Shaping a minibinder against aminoglycoside 6-adenylyltransferase

A lone tryptophan stands out among the residues lining this site on aminoglycoside 6-adenylyltransferase, an antibiotic resistance enzyme from Bacilli. It belongs to a helical surface rich in tyrosines and charged side chains, while another part of the site is built from loops, one of them full of prolines.

The target sequence is: MRTEEEMFHLILDTAKNDSRVLAVGLTGSRTNQRVPKDGFQDYDIVYIVESVDEFVSDQNWIDQFGLRLIMQTPENMVLFPPTGNGKFTYLMLFEDGNRIDLTLCPKELADTWNEGDGLAEILLDKQQLLPVLAKATDQEYWIKCPTQEEFSDCCNEFWWVSTYVVKGLCRNELFYAADHLNEICRKELLRLLSWQVGSDHGYHFSVGKNYKYLPNYLDKEHYQALLKTLDLSSISSAWEALVSLQEQFDDYAQVFSKCSNLIYDHQTAKKVMHYTTDFC

The starting design, a 68-residue minibinder with three helices, is: MTELEQLEAEFDALYAKIGSGLASNAELDRDIDALVRKLYRYANGVADSTAADEMIATLRHQQALLPW

Modelled complex:
Amino acid sequence: MRTEEEMFHLILDTAKNDSRVLAVGLTGSRTNQRVPKDGFQDYDIVYIVESVDEFVSDQNWIDQFGLRLIMQTPENMVLFPPTGNGKFTYLMLFEDGNRIDLTLCPKELADTWNEGDGLAEILLDKQQLLPVLAKATDQEYWIKCPTQEEFSDCCNEFWWVSTYVVKGLCRNELFYAADHLNEICRKELLRLLSWQVGSDHGYHFSVGKNYKYLPNYLDKEHYQALLKTLDLSSISSAWEALVSLQEQFDDYAQVFSKCSNLIYDHQTAKKVMHYTTDFC
Amino acid sequence: MTELEQLEAEFDALYAKIGSGLASNAELDRDIDALVRKLYRYANGVADSTAADEMIATLRHQQALLPW
């Protein structure tokens, strides 16, 4: 497995040795001093180039980064239409386990190469094309204390959509039920938990994409209760998961509303839990 | 405009916003989640949810590409 030093040397030397590459940027978690490093962090690289088409028309130039296990080029896909932003991205997993997400950015877009993201760093700028960057920061991703309206909407979304999970389970539509439970109900519970963690720790940090650091802030009992709700392998286990998530949400919403001086509609929660058990 | 035509217009506007390079990844992540929730509500209210289901899948794909 190539080391971080070896990977950056490859990325930078490729750029230095090609006069068509004008600058190199780094984005994402490798710019963030506040997160732990590991071997699974992508190299999120932007090459600012004279012409995107010159690179893309050459089928072989991308092979110099290593032997790929799999590659995706989103701008070539039909099922998921590209945004048409003039950039072209190679998403690469190499056989040694390294990952490079390489975006070609035309020089005409150099001023916005990082798309306004605070997690960005300039690695090479041959012609001083790129705007001066502030120090990389994840501040835009920090937990934000909710308004009363945001809290109310989070709660309403959870309870409302949980009645669709009931409907799906009653119809033996396990995929429909699991989808609504995971993509909506669970995500609102995780949002609520992130607010509680922010309240406990001062709202000046991120719990990561897809709440990946959130378990670091939960005691073992609460984390295990969440993990048990991931068993959606049968109608029976999905009913148990739904009831458990509803109980957990109601408990957390009551605690958070009290410590944050927000109004929580516990009466609606009780009615929906009763409605749920009538069908279980 | 129908509700579907309004959602399609919101989808087109968000796709243009993603392509503009003027919005941060954090803002785009929130915008994608918000529109996906509108699409779920619409899909549950209609017999043929195909258009909403396709927009949801497309937005989730774009969201996964956001470097973060």

All structures here are predicted, and every change in binding is computed from them rather than measured. Each trial alters the baseline, meaning the best design so far.

The first trial pairs A23→V with R60→Y. Binder A23, in a loop, only grazes target E115. Binder R60, on helix 3, forms a salt bridge with target E183 but also lies near the positive K187. The pair comes out ahead in the prediction and becomes the baseline. V23 remains at the fringe, Y60 hydrogen bonds to E183, and new backbone hydrogen bonds link binder G19 to target K87 and binder Q63 and A64 to target K209. Relief of the repulsion from K187 is a plausible reason, though neither substitution can be credited alone.

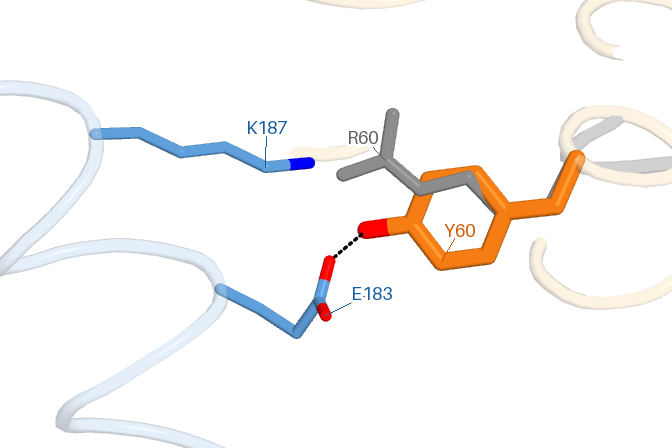
R60→Y beside target E183 and K187, with the old side chain in gray, the new one in orange and target residues in blue. Only one of the repeated predictions is pictured each time, with dashes for its possible hydrogen bonds; the discussion ignores those that don't recur across predictions.

Next is Y40→K on helix 2, where the tyrosine hydrogen bonds to target D179 and rests against D179, H180 and I184. The variant ranks far worse. Lysine makes a salt bridge with D179 and still reaches I184, but the H180 contact goes, as does the backbone bond from binder A64. A charge pair apparently cannot replace the broad surface of the ring.

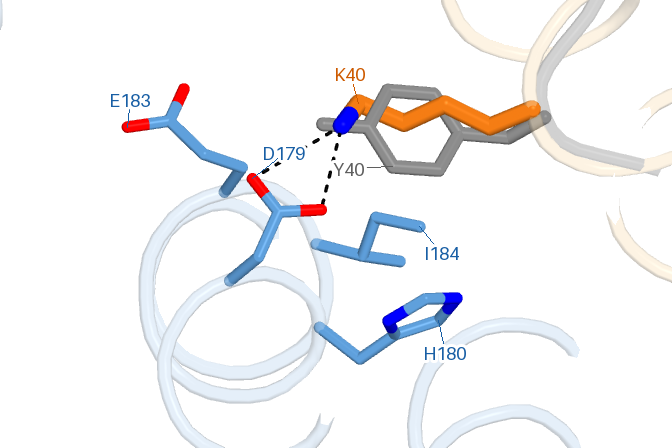
Y40→K with target D179, H180, E183 and I184.

The third trial is Q62→R, at a helix 3 glutamine that brushes target P81 and T83. This substitution is predicted to strengthen binding and is carried forward. Arginine forms a salt bridge with target E75, hydrogen bonds to the backbone of P81 and lies against T83. Its length and positive tip seem well matched to a loop offering both an acid and a backbone carbonyl.

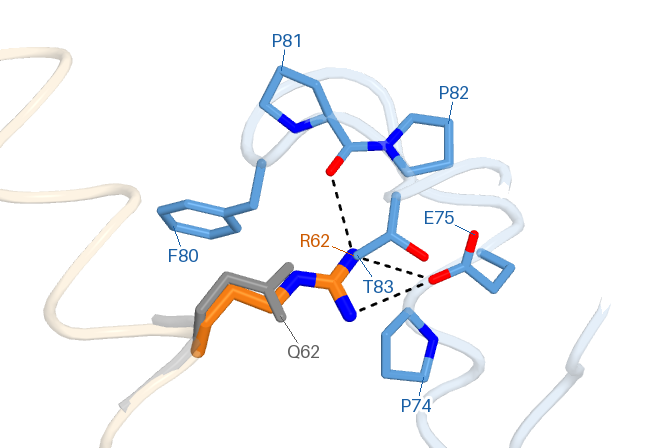
Q62→R with target P74, E75 and F80 through T83.

The fourth trial combines Y60→R and R62→I, replacing the tyrosine bonded to target E183 and the arginine that engages E75, P81 and T83. The result is a far poorer predicted binder. R60 regains its salt bridge along with its closeness to K187, and I62 finds no lasting contact. Binder I18 and G19 lose their backbone bonds to the target, although N25 gains one. Both substitutions may contribute, one by restoring repulsion and the other by releasing the loop.

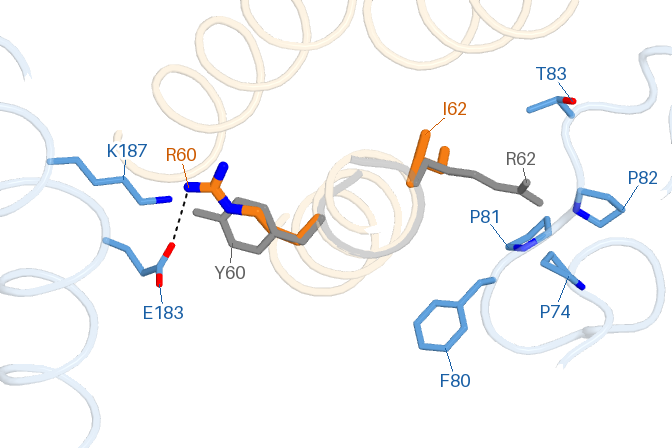
Y60→R and R62→I with target P74, F80 through T83, E183 and K187.

On helix 1, Y15→P replaces a tyrosine that hydrogen bonds to the backbone of target P81 and leans on P81 and T83. It comes out behind in the prediction. Proline keeps only the T83 contact, and the binder also loses the R62 salt bridge and the A64 backbone bond. The shorter reach is a likely cause, perhaps compounded by proline's tendency to disturb helices.

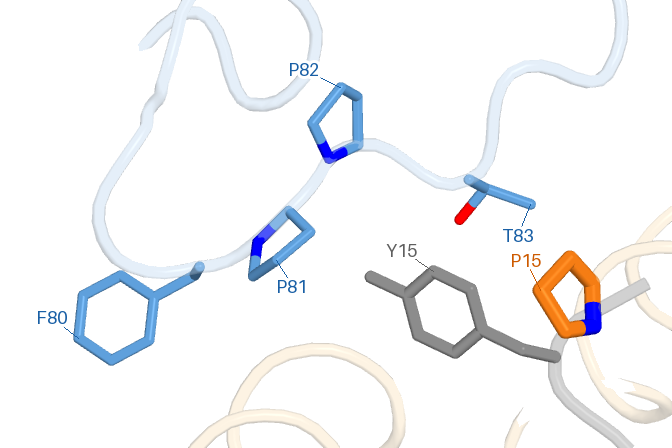
Y15→P with target F80, P81, P82 and T83.

The sixth trial, Y60→F, removes the hydroxyl that bonds to target E183. The design ranks about the same, and the baseline keeps its tyrosine. Phenylalanine has only glancing contact with E183, which suggests that the hydrogen bond is worth little. If position 60 helped in the first trial, shedding the positive charge probably mattered more.

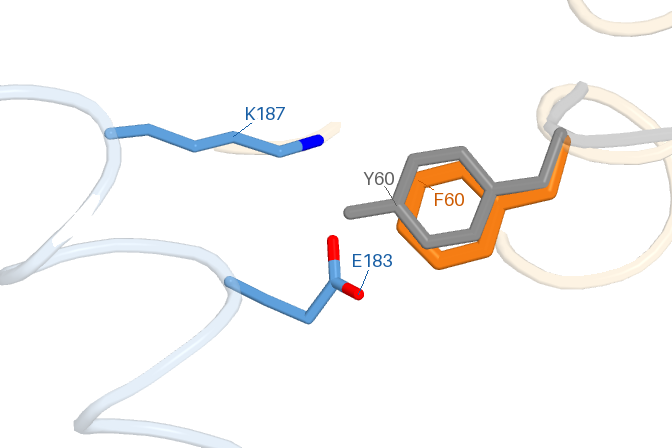
Y60→F with target E183 and K187.

G19→A and R41→M arrive together. The loop glycine bonds through its backbone to target K87, while R41 on helix 2, paired with target E157 in the starting design, now hardly reaches it. The combination is predicted to weaken binding greatly. The A19 backbone bonds to target N85 instead, M41 meets Y164, and binder Y40 picks up E183. Meanwhile, binder I18 loses its hold on T83 and N85, and R37 loses contact with I184. A rearranged binder loop could be responsible, but so could the methionine.

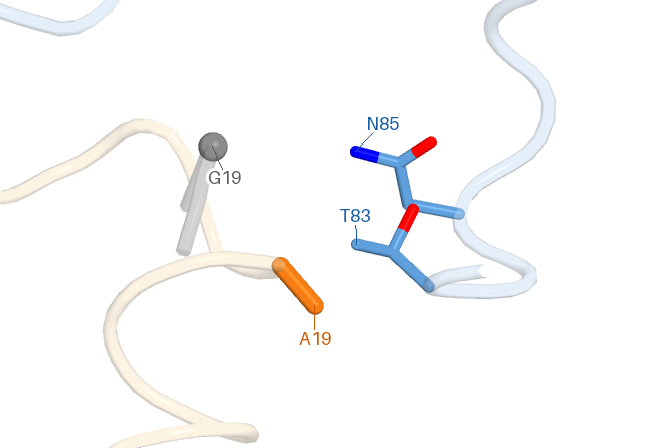
G19→A with target T83 and N85, the old binder overlaid on the new pose.

The eighth trial is S20→N, at a loop serine that just skims target T112. Predicted binding is essentially unchanged, so the serine stays. Asparagine touches T112 just as lightly, as might be expected of a small polar residue at the edge of an interface.

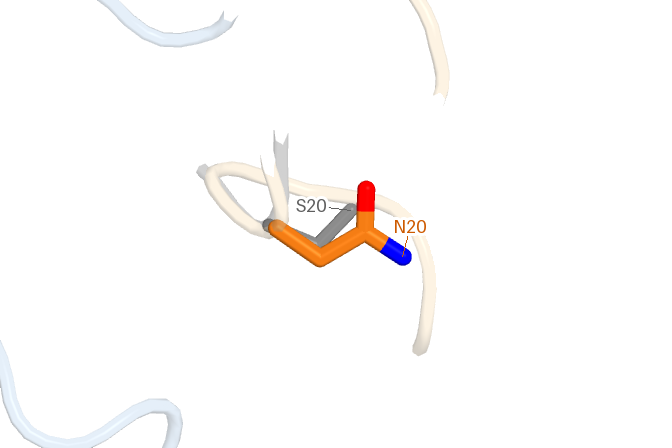
S20→N, with no target residue near enough to be drawn.

The ninth trial joins R37→Y to A57→I. On helix 2, R37 forms salt bridges with target E157 and E188 and contacts I184, with the positive R191 nearby. On helix 3, A57 grazes target F80. This design ranks worse. Y37 lies against E157, I184 and E188 and hydrogen bonds to E188, while I57 makes no more of F80 than alanine did. The lost salt bridges are the likeliest cost, although the two substitutions are not tested separately.

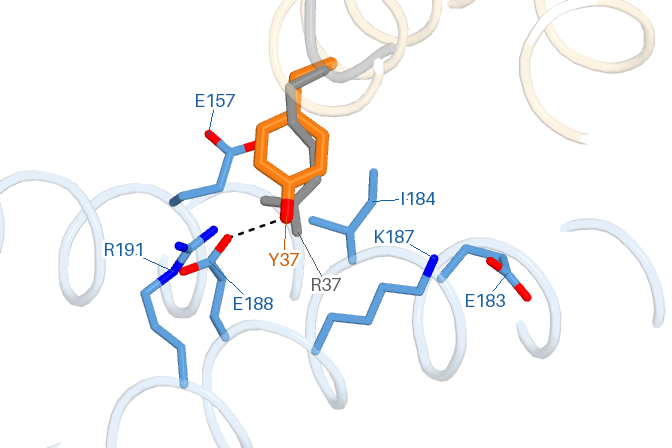
R37→Y among target E157, E183, I184, K187, E188 and R191.

G19→Y changes only the loop glycine whose backbone bonds to target K87. It is predicted to destabilize the complex substantially. Tyrosine settles against target G84 and N85, but the K87 bond disappears, binder I18 loses its bond to N85, and R62 lets go of E75 and the P81 backbone. Glycine permits close approaches and backbone shapes that other residues resist. This loop may need that freedom, which would also fit the earlier trial containing alanine.

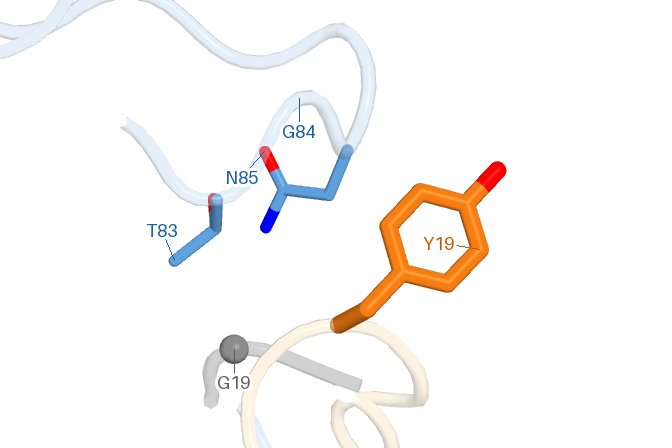
G19→Y with target T83, G84 and N85, the old binder overlaid on the new pose.

Y15→V revisits the helix 1 tyrosine that contacts target P81 and T83. The variant is a poorer predicted binder. Like proline, valine retains T83 and gives up both the packing and the hydrogen bond at P81. Since valine is much less disruptive to a helix, the shared loss of P81 is the simplest explanation for both results.

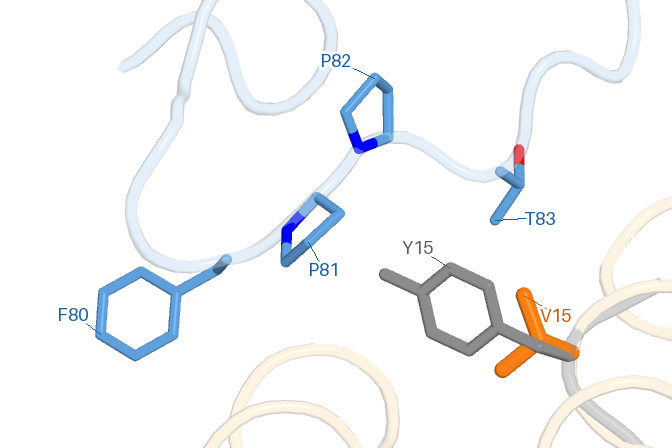
Y15→V with target F80, P81, P82 and T83.

The twelfth trial, R41→E, reverses the charge of the helix 2 arginine that makes only faint contact with target E157. It is predicted to stabilize the complex and enters the baseline. Glutamate hydrogen bonds to the target's tryptophan, W160, and to Y164, also nestling against the latter. The tryptophan NH and tyrosine hydroxyl can both donate hydrogen bonds, so a carboxylate probably suits them better than arginine, itself a donor.

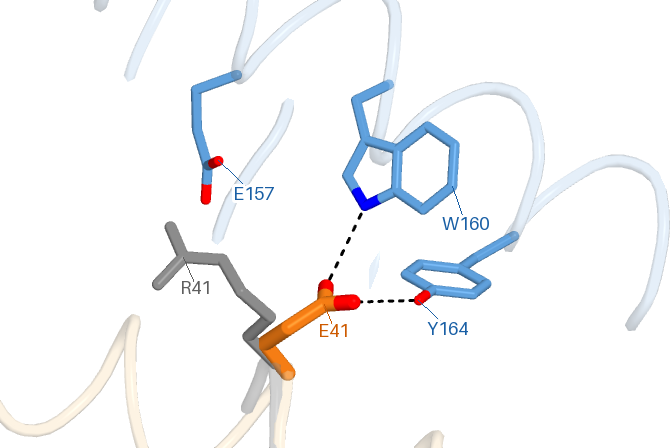
R41→E with target E157, W160 and Y164.

E41→M then swaps that glutamate, with its bonds to target W160 and Y164, for a flexible nonpolar side chain. It comes out far behind in the prediction. Methionine contacts target V161 and makes neither hydrogen bond, and binder H61 loses its bond to target Q72. Despite the aromatic surroundings, this position seems to need a polar partner, so methionine may also have contributed to the seventh trial's result.

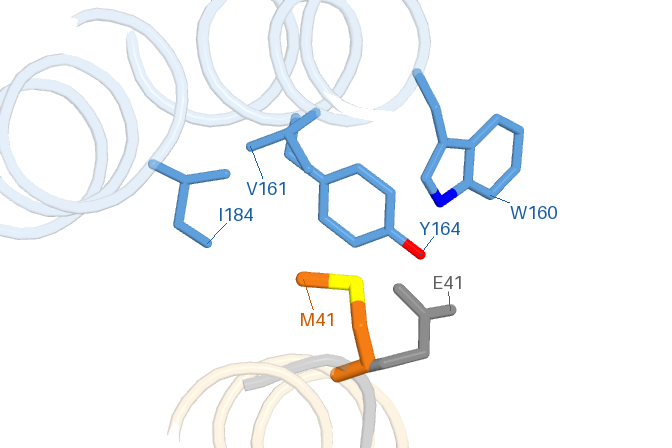
E41→M with target W160, V161, Y164 and I184.

A64→D places an acid on helix 3, where the alanine's backbone hydrogen bonds to target K209. The prediction puts it roughly level with the baseline, which retains alanine. Aspartate preserves the backbone bond without forming a salt bridge, while packing is lost between binder Y15 and target P81 and between binder P67 and target D44. The side chain probably matters little because the contact runs through the main chain.

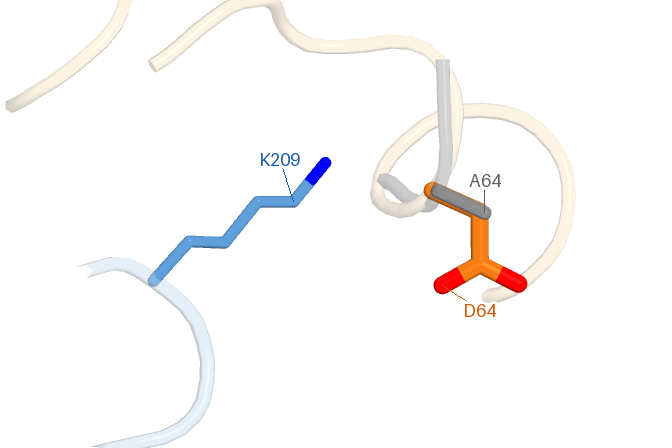
A64→D with target K209.

The fifteenth trial combines S20→Q and H61→E. The loop serine brushes target T112, and the helix 3 histidine hydrogen bonds to Q72 and rests on F80. The pair is predicted to weaken binding. Q20 only skims target N85 and T112. E61 keeps the F80 contact but loses the Q72 bond, and binder R62 slips off T83. Since position 20 tolerated asparagine, the histidine's removal is the likelier cause, though this trial does not isolate it.

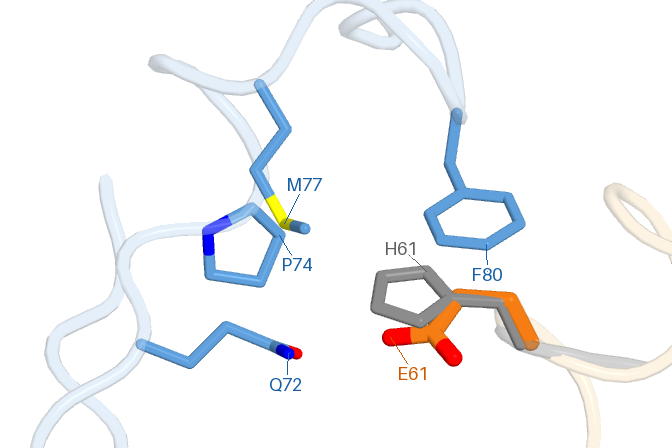
H61→E with target Q72, P74, M77 and F80.

The best design overall is the one from the twelfth trial, carrying A23→V, R41→E, R60→Y and Q62→R. It ranks far better than the start, and its interface is predicted with confidence.

Its sequence is: MTELEQLEAEFDALYAKIGSGLVSNAELDRDIDALVRKLYEYANGVADSTAADEMIATLYHRQALLPW

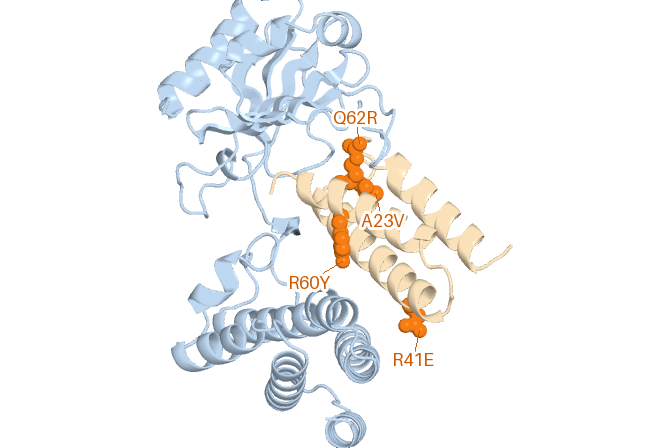
The whole final complex, with the target in pale blue, the binder in pale orange and side chains that differ from the start as orange spheres.

Against the target's helices, the predictions favor a binder whose helix 2 offers a hydrogen bond acceptor such as glutamate at 41 for W160 and Y164, a tyrosine at 40 across D179, H180 and I184, and probably an arginine at 37 for E157 and E188. On helix 3, an uncharged aromatic at 60 appears to suit the mixed charges of target E183 and K187, with tyrosine and phenylalanine serving about equally.

Along the target's proline-rich loop, they favor a binder tyrosine at 15 to reach P81, an arginine at 62 for E75 and the P81 backbone, a glycine at 19, and probably a histidine at 61. Binder N44 and the tail around target K209 also make modelled contacts, but their importance is untested, while positions 20 and 64 each tolerate a polar replacement. The substitutions to avoid, according to the predictions, are bulk at 19, short side chains at 15, lysine at 40, methionine at 41, and probably a positive charge at 60 or a nonpolar residue at 62.